Redesigning a minibinder for a Heimdallarchaeum PadR regulator

The target is a PadR family transcriptional regulator from Heimdallarchaeum.

Target sequence: MKEKYTEKDENNSLLSKFKTIESLPITRTLILICLQKQPNSSGYSLIKSIRNLTNDLVKLKSGTLYPELRKLENEGLVISVLTEDKRKTRLYQITDEGKKKLDELINLIELRINNVLQPIINEYKKN

Starting minibinder: MFDFSDPAELRRQAREFIRRVGEEDPLEVIYELQYAIEQVEDEQFMDVLDDELFDFADRLENQ

Predicted structure:
């Protein structure tokens, strides 16, 4: 039946994403969730929003933020516009496709927490 | 106005701009440094401007 094909293909994709801890998508997840909470944010406002969300533990640098924003725009997950006023501030907004990606990223992060990070902590804390 | 050939000179220029403009028009400082960050492709120069921008912003919030 088709259910077994679909389930195996999804598991293989998830297992591939589990293979590297370096691909944990924290930066783009932080950007997308802050844009969902407050649409039409500047890069400056995003850095402040991420600081607030993470109790100042994540102080994202512009050299990390703006390349990731460009990647997200190229992938169609975020759009930006310049304001019409004299300052021409660039404001970013999450797209519907970006919201779908955010859901996927949250699921992957939850799987990583439950199946990798928490077991590491639990194993260490054993007698 | 900013010199993107030398990080130390860029930092000096950013600090001078903040000193000259920051008390009278703090929003202009934020706007101009943010705009400069958006134009720069080199992460080292972005980081210099970023350091000065958020150091200024933190001082402003603590007033």
């Amino acid at each position: 039946m088709k259910e077994k094909y679909t389930e195996k293909d999804e598991n293989n994709s998830l297992l591939s994403k589990f293979k590297t801890i370096e691909s944990l998508p924290i930066t783009r997840t932080l950007i997308l969730i802050c844009l969902q909470k407050q649409p039409n944010s500047s890069g400056y406002s995003l850095i402040k929003s991420i600081r607030n969300l993470t109790n100042d533990l994540v102080k994202l640098k512009s050299g990390t933020l703006y390349p990731e924003l460009r990647k997200l725009e190229n992938e169609g997950l975020v759009i930006s516009v310049l304001t019409e006023d004299k300052r021409k501030t660039r404001l970013y907004q999450i797209t519907d496709e970006g919201k779908k990606k955010l859901d996927e990223l949250i699921n992957l992060i939850e799987l990583r927490i439950n199946n990798v990070l928490q077991p590491i902590i639990n194993e260490y804390k054993k007698n | 106005m900013f010199d993107f050939s030398d990080p130390a000179e860029l930092r000096r220029q950013a600090r001078e701009f903040i000193r000259r403009v920051g008390e009278e028009d703090p929003l202009e400082v934020i706007y101009e440094l943010q705009y400069a960050i958006e134009q720069v492709e080199d992460e080292q120069f972005m980081d210099v401007l970023d350091d000065e921008l958020f150091d200024f912003a933190d001082r402003l919030e603590n007033q």

All structures here are models, and the effects on binding are computed estimates that have not been tested in an experiment.

1. The first variant combines Y31A and A57G, and predicted binding improves. In binder helix 2, Y31 hydrogen-bonds to the backbone of the target's loop residue R87; alanine gives up that bond but still rests against the arginine. In helix 3, glycine loses most of the contact A57 has with target Y44. Binder D25 gains a salt bridge to R87 and binder Q34 gains hydrogen bonds to target S42 and the Y44 backbone, while binder M46 leaves target G63. Smaller side chains may let the helices settle differently, though neither substitution can be credited alone. This becomes the current lead.

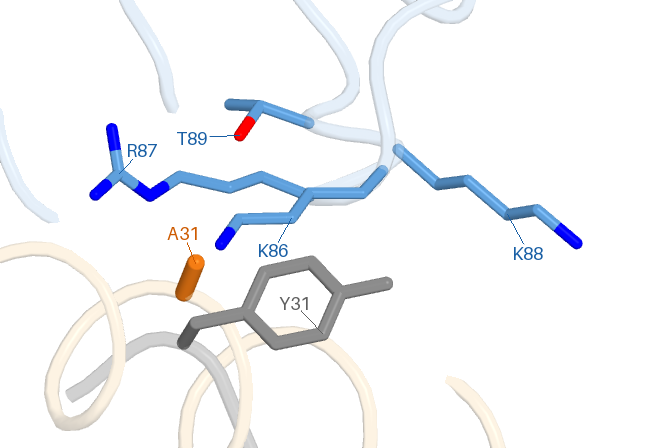
Y31A beside target residues K86 to T89, with the old side chain in gray, the new one in orange and the target's residues in blue. These views use one predicted model apiece and draw its polar contacts as dashes; the text follows the consensus of the predictions, so the two can differ.

2. D50G brings a large improvement in predicted binding. The aspartate in binder helix 3 hydrogen-bonds to both the side chain and backbone of target S62, which glycine only grazes. New contacts appear elsewhere: binder Q34 bonds to the target's G43 backbone, I37 meets target S62, and E38 forms a backbone hydrogen bond with target R70. The aspartate's bonds may be worth less than the room it occupies and the cost of shielding its charge from water. D50G joins the current lead.

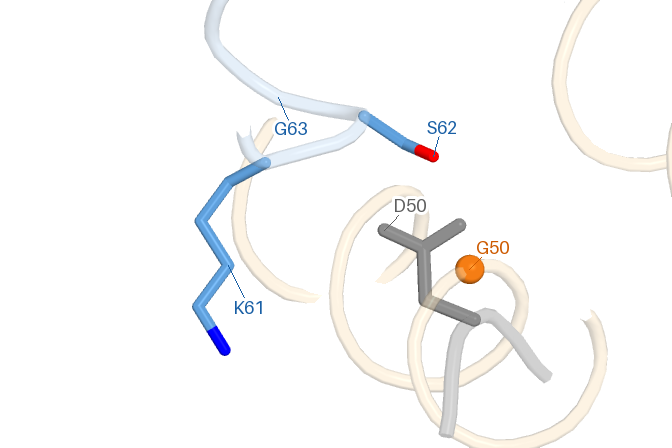
D50G next to target K61, S62 and G63.

3. With S5T, E28D and G50H, predicted binding falls sharply. Binder position 5 has no lasting target contact either way, and D28 keeps the salt bridge to target R87. Histidine restores the hydrogen bonds to target S62 and presses against target I47 and K61, but binder Q34, V40 and M46 lose their links to target G43, R70 and P67, respectively. Crowding at position 50 is a plausible cause, although it is not isolated here. The current lead stays.

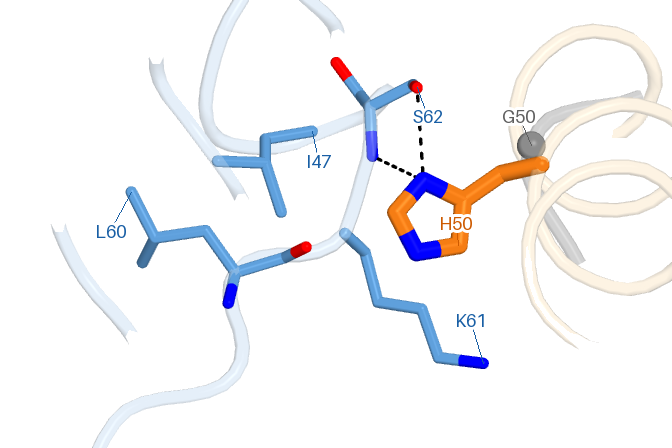
G50H among target I47, L60, K61 and S62.

4. V40W greatly reduces predicted binding and is dropped. In the current lead, this binder loop residue forms a backbone hydrogen bond with target R70. The variant cannot be placed on the target reliably, so its contacts are unknown. The bulky indole might disturb the loop between helices 2 and 3.

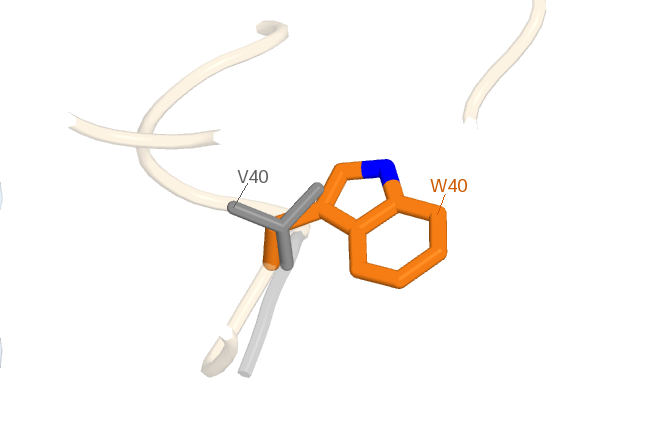
V40W, with no target residue near enough to be drawn.

5. Predicted binding drops steeply with L27Q, which is also discarded. L27, in binder helix 2, only brushes target R87, and the glutamine variant has no dependable bound arrangement. So light a contact does not explain the loss. Perhaps the hydrophobic leucine helps hold the binder's own helices together.

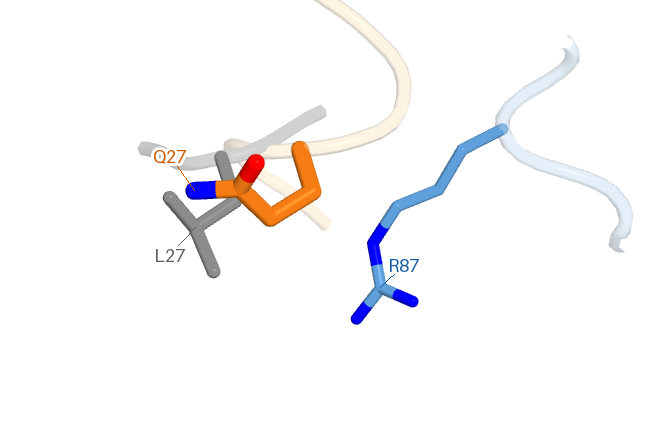
L27Q near target R87.

6. Pairing E41L with E43G leaves predicted binding much reduced. In the current lead, the binder's loop residue E41 forms a salt bridge with target R70, and E43 in helix 3 lies against target G63 and P67. The variant yields no trustworthy complex. Losing the charge pair or loosening the helix with glycine could each contribute, and neither substitution is kept.

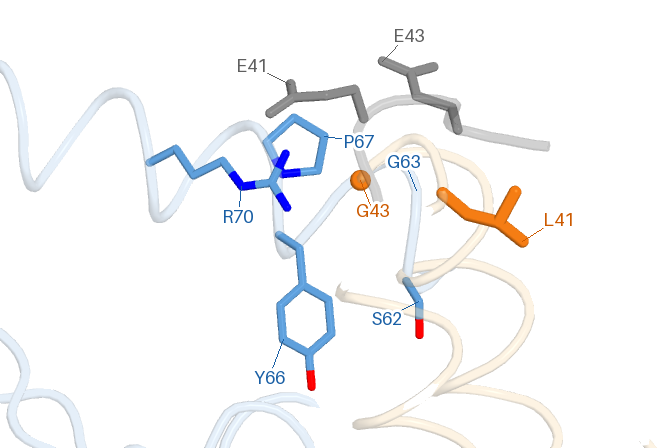
E41L and E43G, overlaid on the earlier design's pose, near target S62, G63, Y66, P67 and R70.

7. D51S on its own strongly reduces predicted binding. The aspartate in binder helix 3 forms a salt bridge with K61 in a target loop, whereas the neutral serine finds no consistent partner. With no other contact changes to account for the drop, this charge pair appears important. The current lead retains D51.

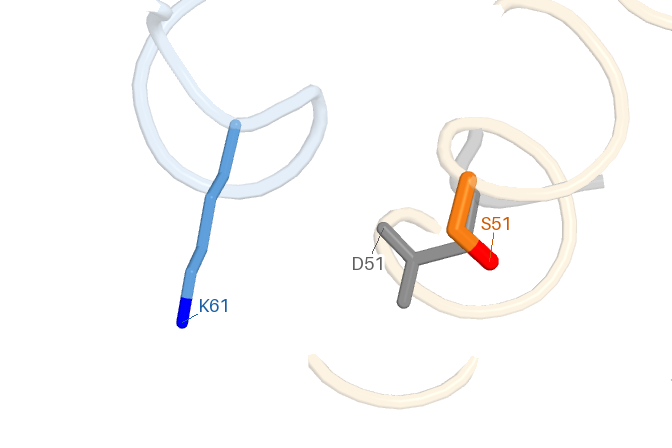
D51S opposite target K61.

8. For E28D with Q34L, predicted binding is far weaker. In the current lead, binder E28 pairs with target R87, while Q34 lies against target Y44 and hydrogen-bonds to S42 and the backbone of G43 and Y44. Leucine's side chain cannot make such bonds, which makes it the likelier culprit, but the modeled complex is too uncertain to show what happens. The pair is set aside.

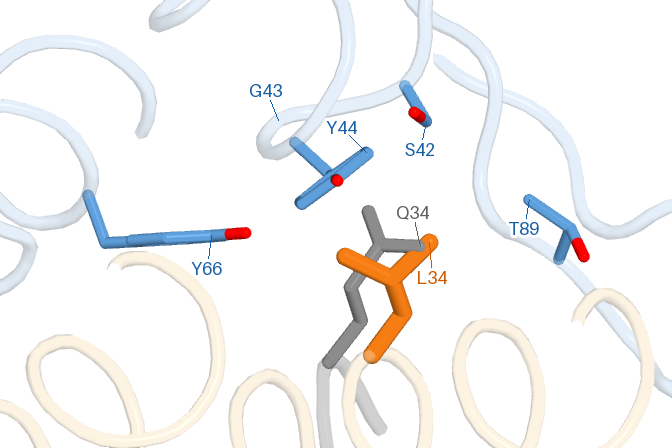
Q34L, overlaid on the earlier design's pose, with target S42, G43, Y44, Y66 and T89.

9. E28D, F54L and N62A together improve predicted binding. Binder D28 preserves the salt bridge to target R87. In helix 3, leucine stays against target Y44 and I47 but gives up the phenylalanine's contact with target K48. Binder position 62 has no persistent target contact before or after. Leucine may fit the hydrophobic patch more comfortably and alanine may favor the helix, but the contacts do not settle the cause. All three enter the current lead.

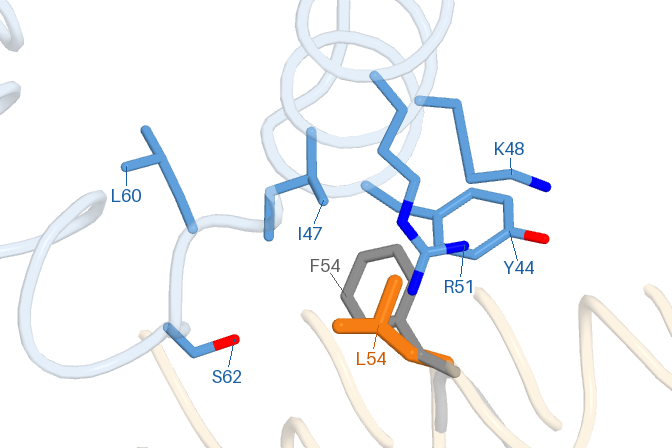
F54L facing target Y44, I47, K48, R51, L60 and S62.

10. D47S reduces predicted binding. The aspartate in binder helix 3 sits against target K61 and hydrogen-bonds to the backbone of target G63. Serine keeps the bond but loses the lysine contact, suggesting that aspartate's extra size or negative charge is useful beside this loop. D47 stays.

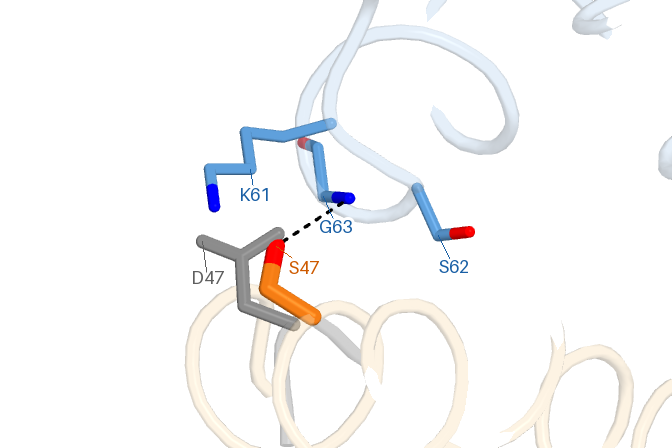
D47S alongside target K61, S62 and G63.

11. Restoring three starting residues through D28E, G50D and L54F cuts predicted binding substantially. Binder E28 still pairs with target R87, F54 regains target K48, and D50 recovers its hydrogen bonds to target S62. Meanwhile, binder I37 loses S62, and binder E38 loses both its backbone bond with target R70 and its contact with target R90. This partly reverses variant 2 and again suggests that a side chain at position 50 costs contacts elsewhere, though the other reversions may contribute. The current lead is retained.

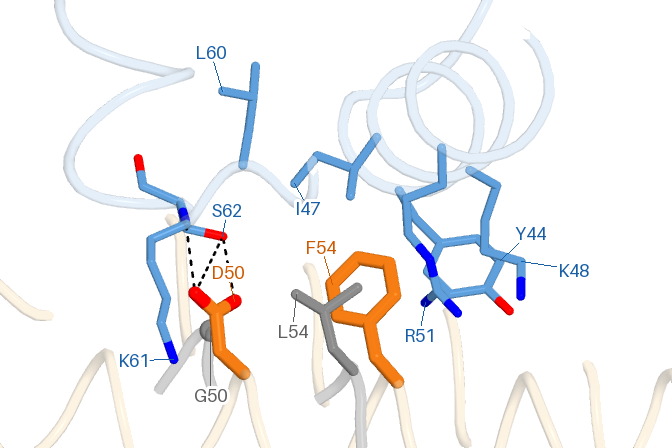
G50D and L54F with target Y44, I47, K48, R51, L60, K61 and S62.

12. Predicted binding is heavily reduced by D25K, G57A and D58L. The binder loses the salt bridges from D25 to target R87 and from D58 to target R51, with K25 finding no stable partner and L58 scarcely reaching R51. Binder A57 and E61 gain contacts with target Y44, but binder I30, Q34 and L54 lose theirs with target Y44, G43 and I47, respectively. Removing acids opposite arginines probably hurts, and alanine may also shift the fit. None is carried forward.

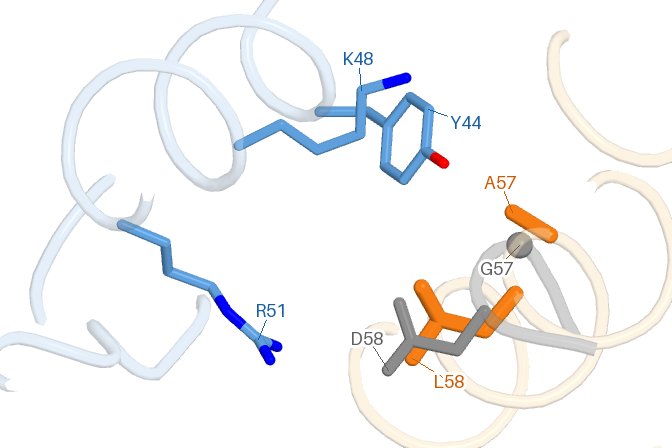
G57A and D58L near target Y44, K48 and R51.

13. The combination of D47E and L54Y lowers predicted binding by a wide margin. The longer glutamate only skims target K61 and G63, losing the backbone hydrogen bond. Tyrosine keeps target Y44 and I47 and adds a bond to target S62, while binder D25 gains a salt bridge to target K86. However, binder E43 leaves target G63 and the bridge from binder D51 to target K61 breaks. The larger residues may displace helix 3 from this loop, and both are rejected.

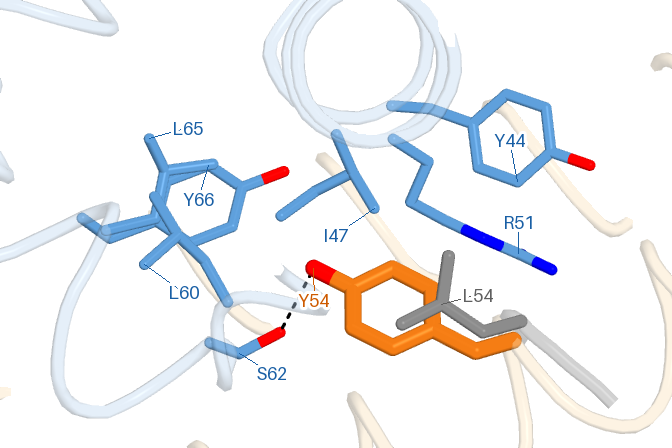
L54Y among target Y44, I47, R51, L60, S62, L65 and Y66.

14. With L27V, I37V and D58H, predicted binding suffers a large reduction. In the current lead, binder L27 rests on target R87, I37 nestles against target S62 and Y66, and D58 pairs with target R51. No reliable complex emerges for the variant. Shortening the hydrophobic side chains and removing the acid are all possible causes, so the loss cannot be assigned. The current lead stands.

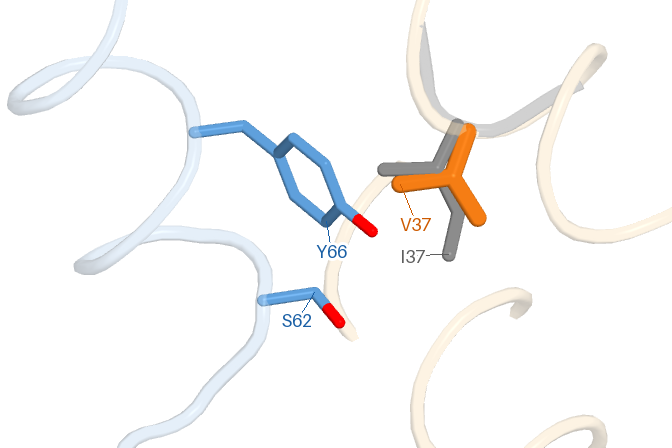
I37V beside target S62 and Y66.

15. E61A weakens predicted binding. Near the end of binder helix 3, the glutamate forms a salt bridge with target K48, and alanine makes no lasting contact in its place. The pair seems useful, although removing it costs less than D51S did in its earlier background. E61 is kept.

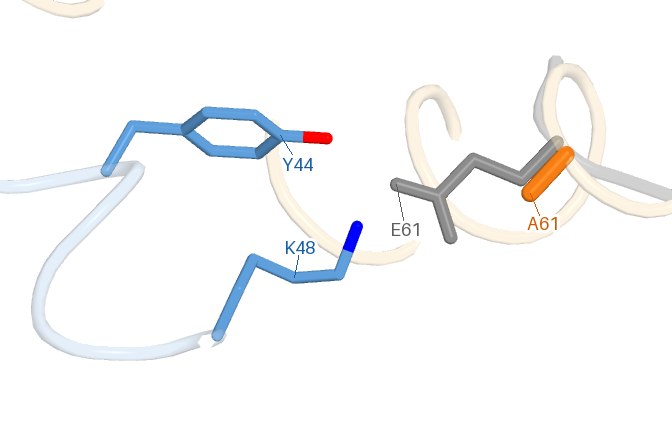
E61A near target Y44 and K48.

16. L27I with I37Y markedly reduces predicted binding. The substitutions alter the binder residues that meet target R87 and the target's S62 and Y66, and the variant has no credible bound position. Tyrosine may be too large for the space I37 fills, or isoleucine's branching may suit position 27 poorly. Neither is adopted.

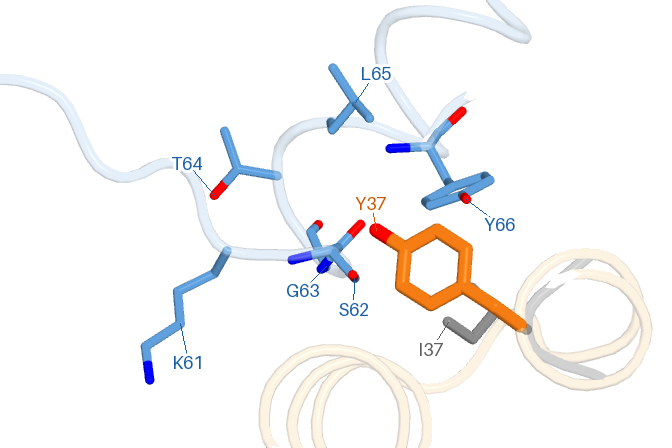
I37Y, overlaid on the earlier design's pose, beside target residues K61 to Y66.

The best design overall is variant 9, carrying E28D, Y31A, D50G, F54L, A57G and N62A. Its predicted binding is greatly improved over the start, and its interface is modeled with confidence.

Final minibinder: MFDFSDPAELRRQAREFIRRVGEEDPLDVIAELQYAIEQVEDEQFMDVLGDELLDFGDRLEAQ

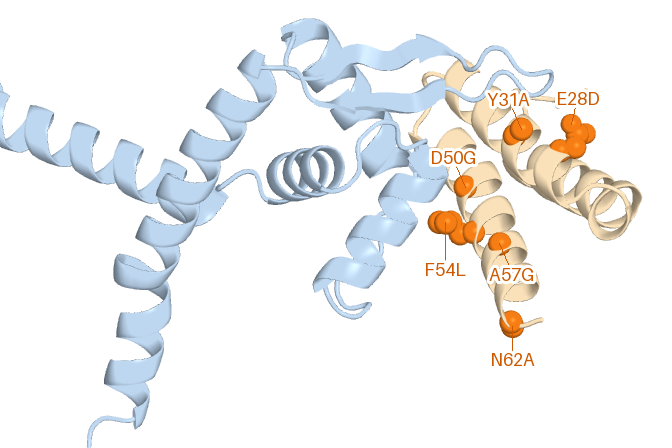
The final complex, with the target in pale blue, the binder in pale orange and side chains that differ from the start as orange spheres.

For this target, the predictions favor a compact, largely hydrophobic center on binder helices 2 and 3. Binder I30, L53 and L54 cover target Y44, with L54 also reaching I47, while binder I37 meets target Y66 and M46 meets target P67. Binder Q34 supplies a polar amide for target S42 and the neighboring backbone. The clearest single gain comes from glycine at binder position 50, leaving room beside target S62. Small residues at 31 and 57 and leucine at 54 are also favored, though only as parts of combinations.

Around that center, the models favor acids facing the target's basic residues: binder D25 and D28 at R87, E38 at R90, D47 and D51 at K61, D58 at R51, and E61 at K48. Single substitutions support keeping D47, E61 and especially D51, along with L27 and V40, whose roles are less clear. The predictions argue against removing these acids, putting tryptophan at binder position 40, or adding bulk near target S62 for the sake of a hydrogen bond, since such bonds repeatedly come with lost contacts elsewhere.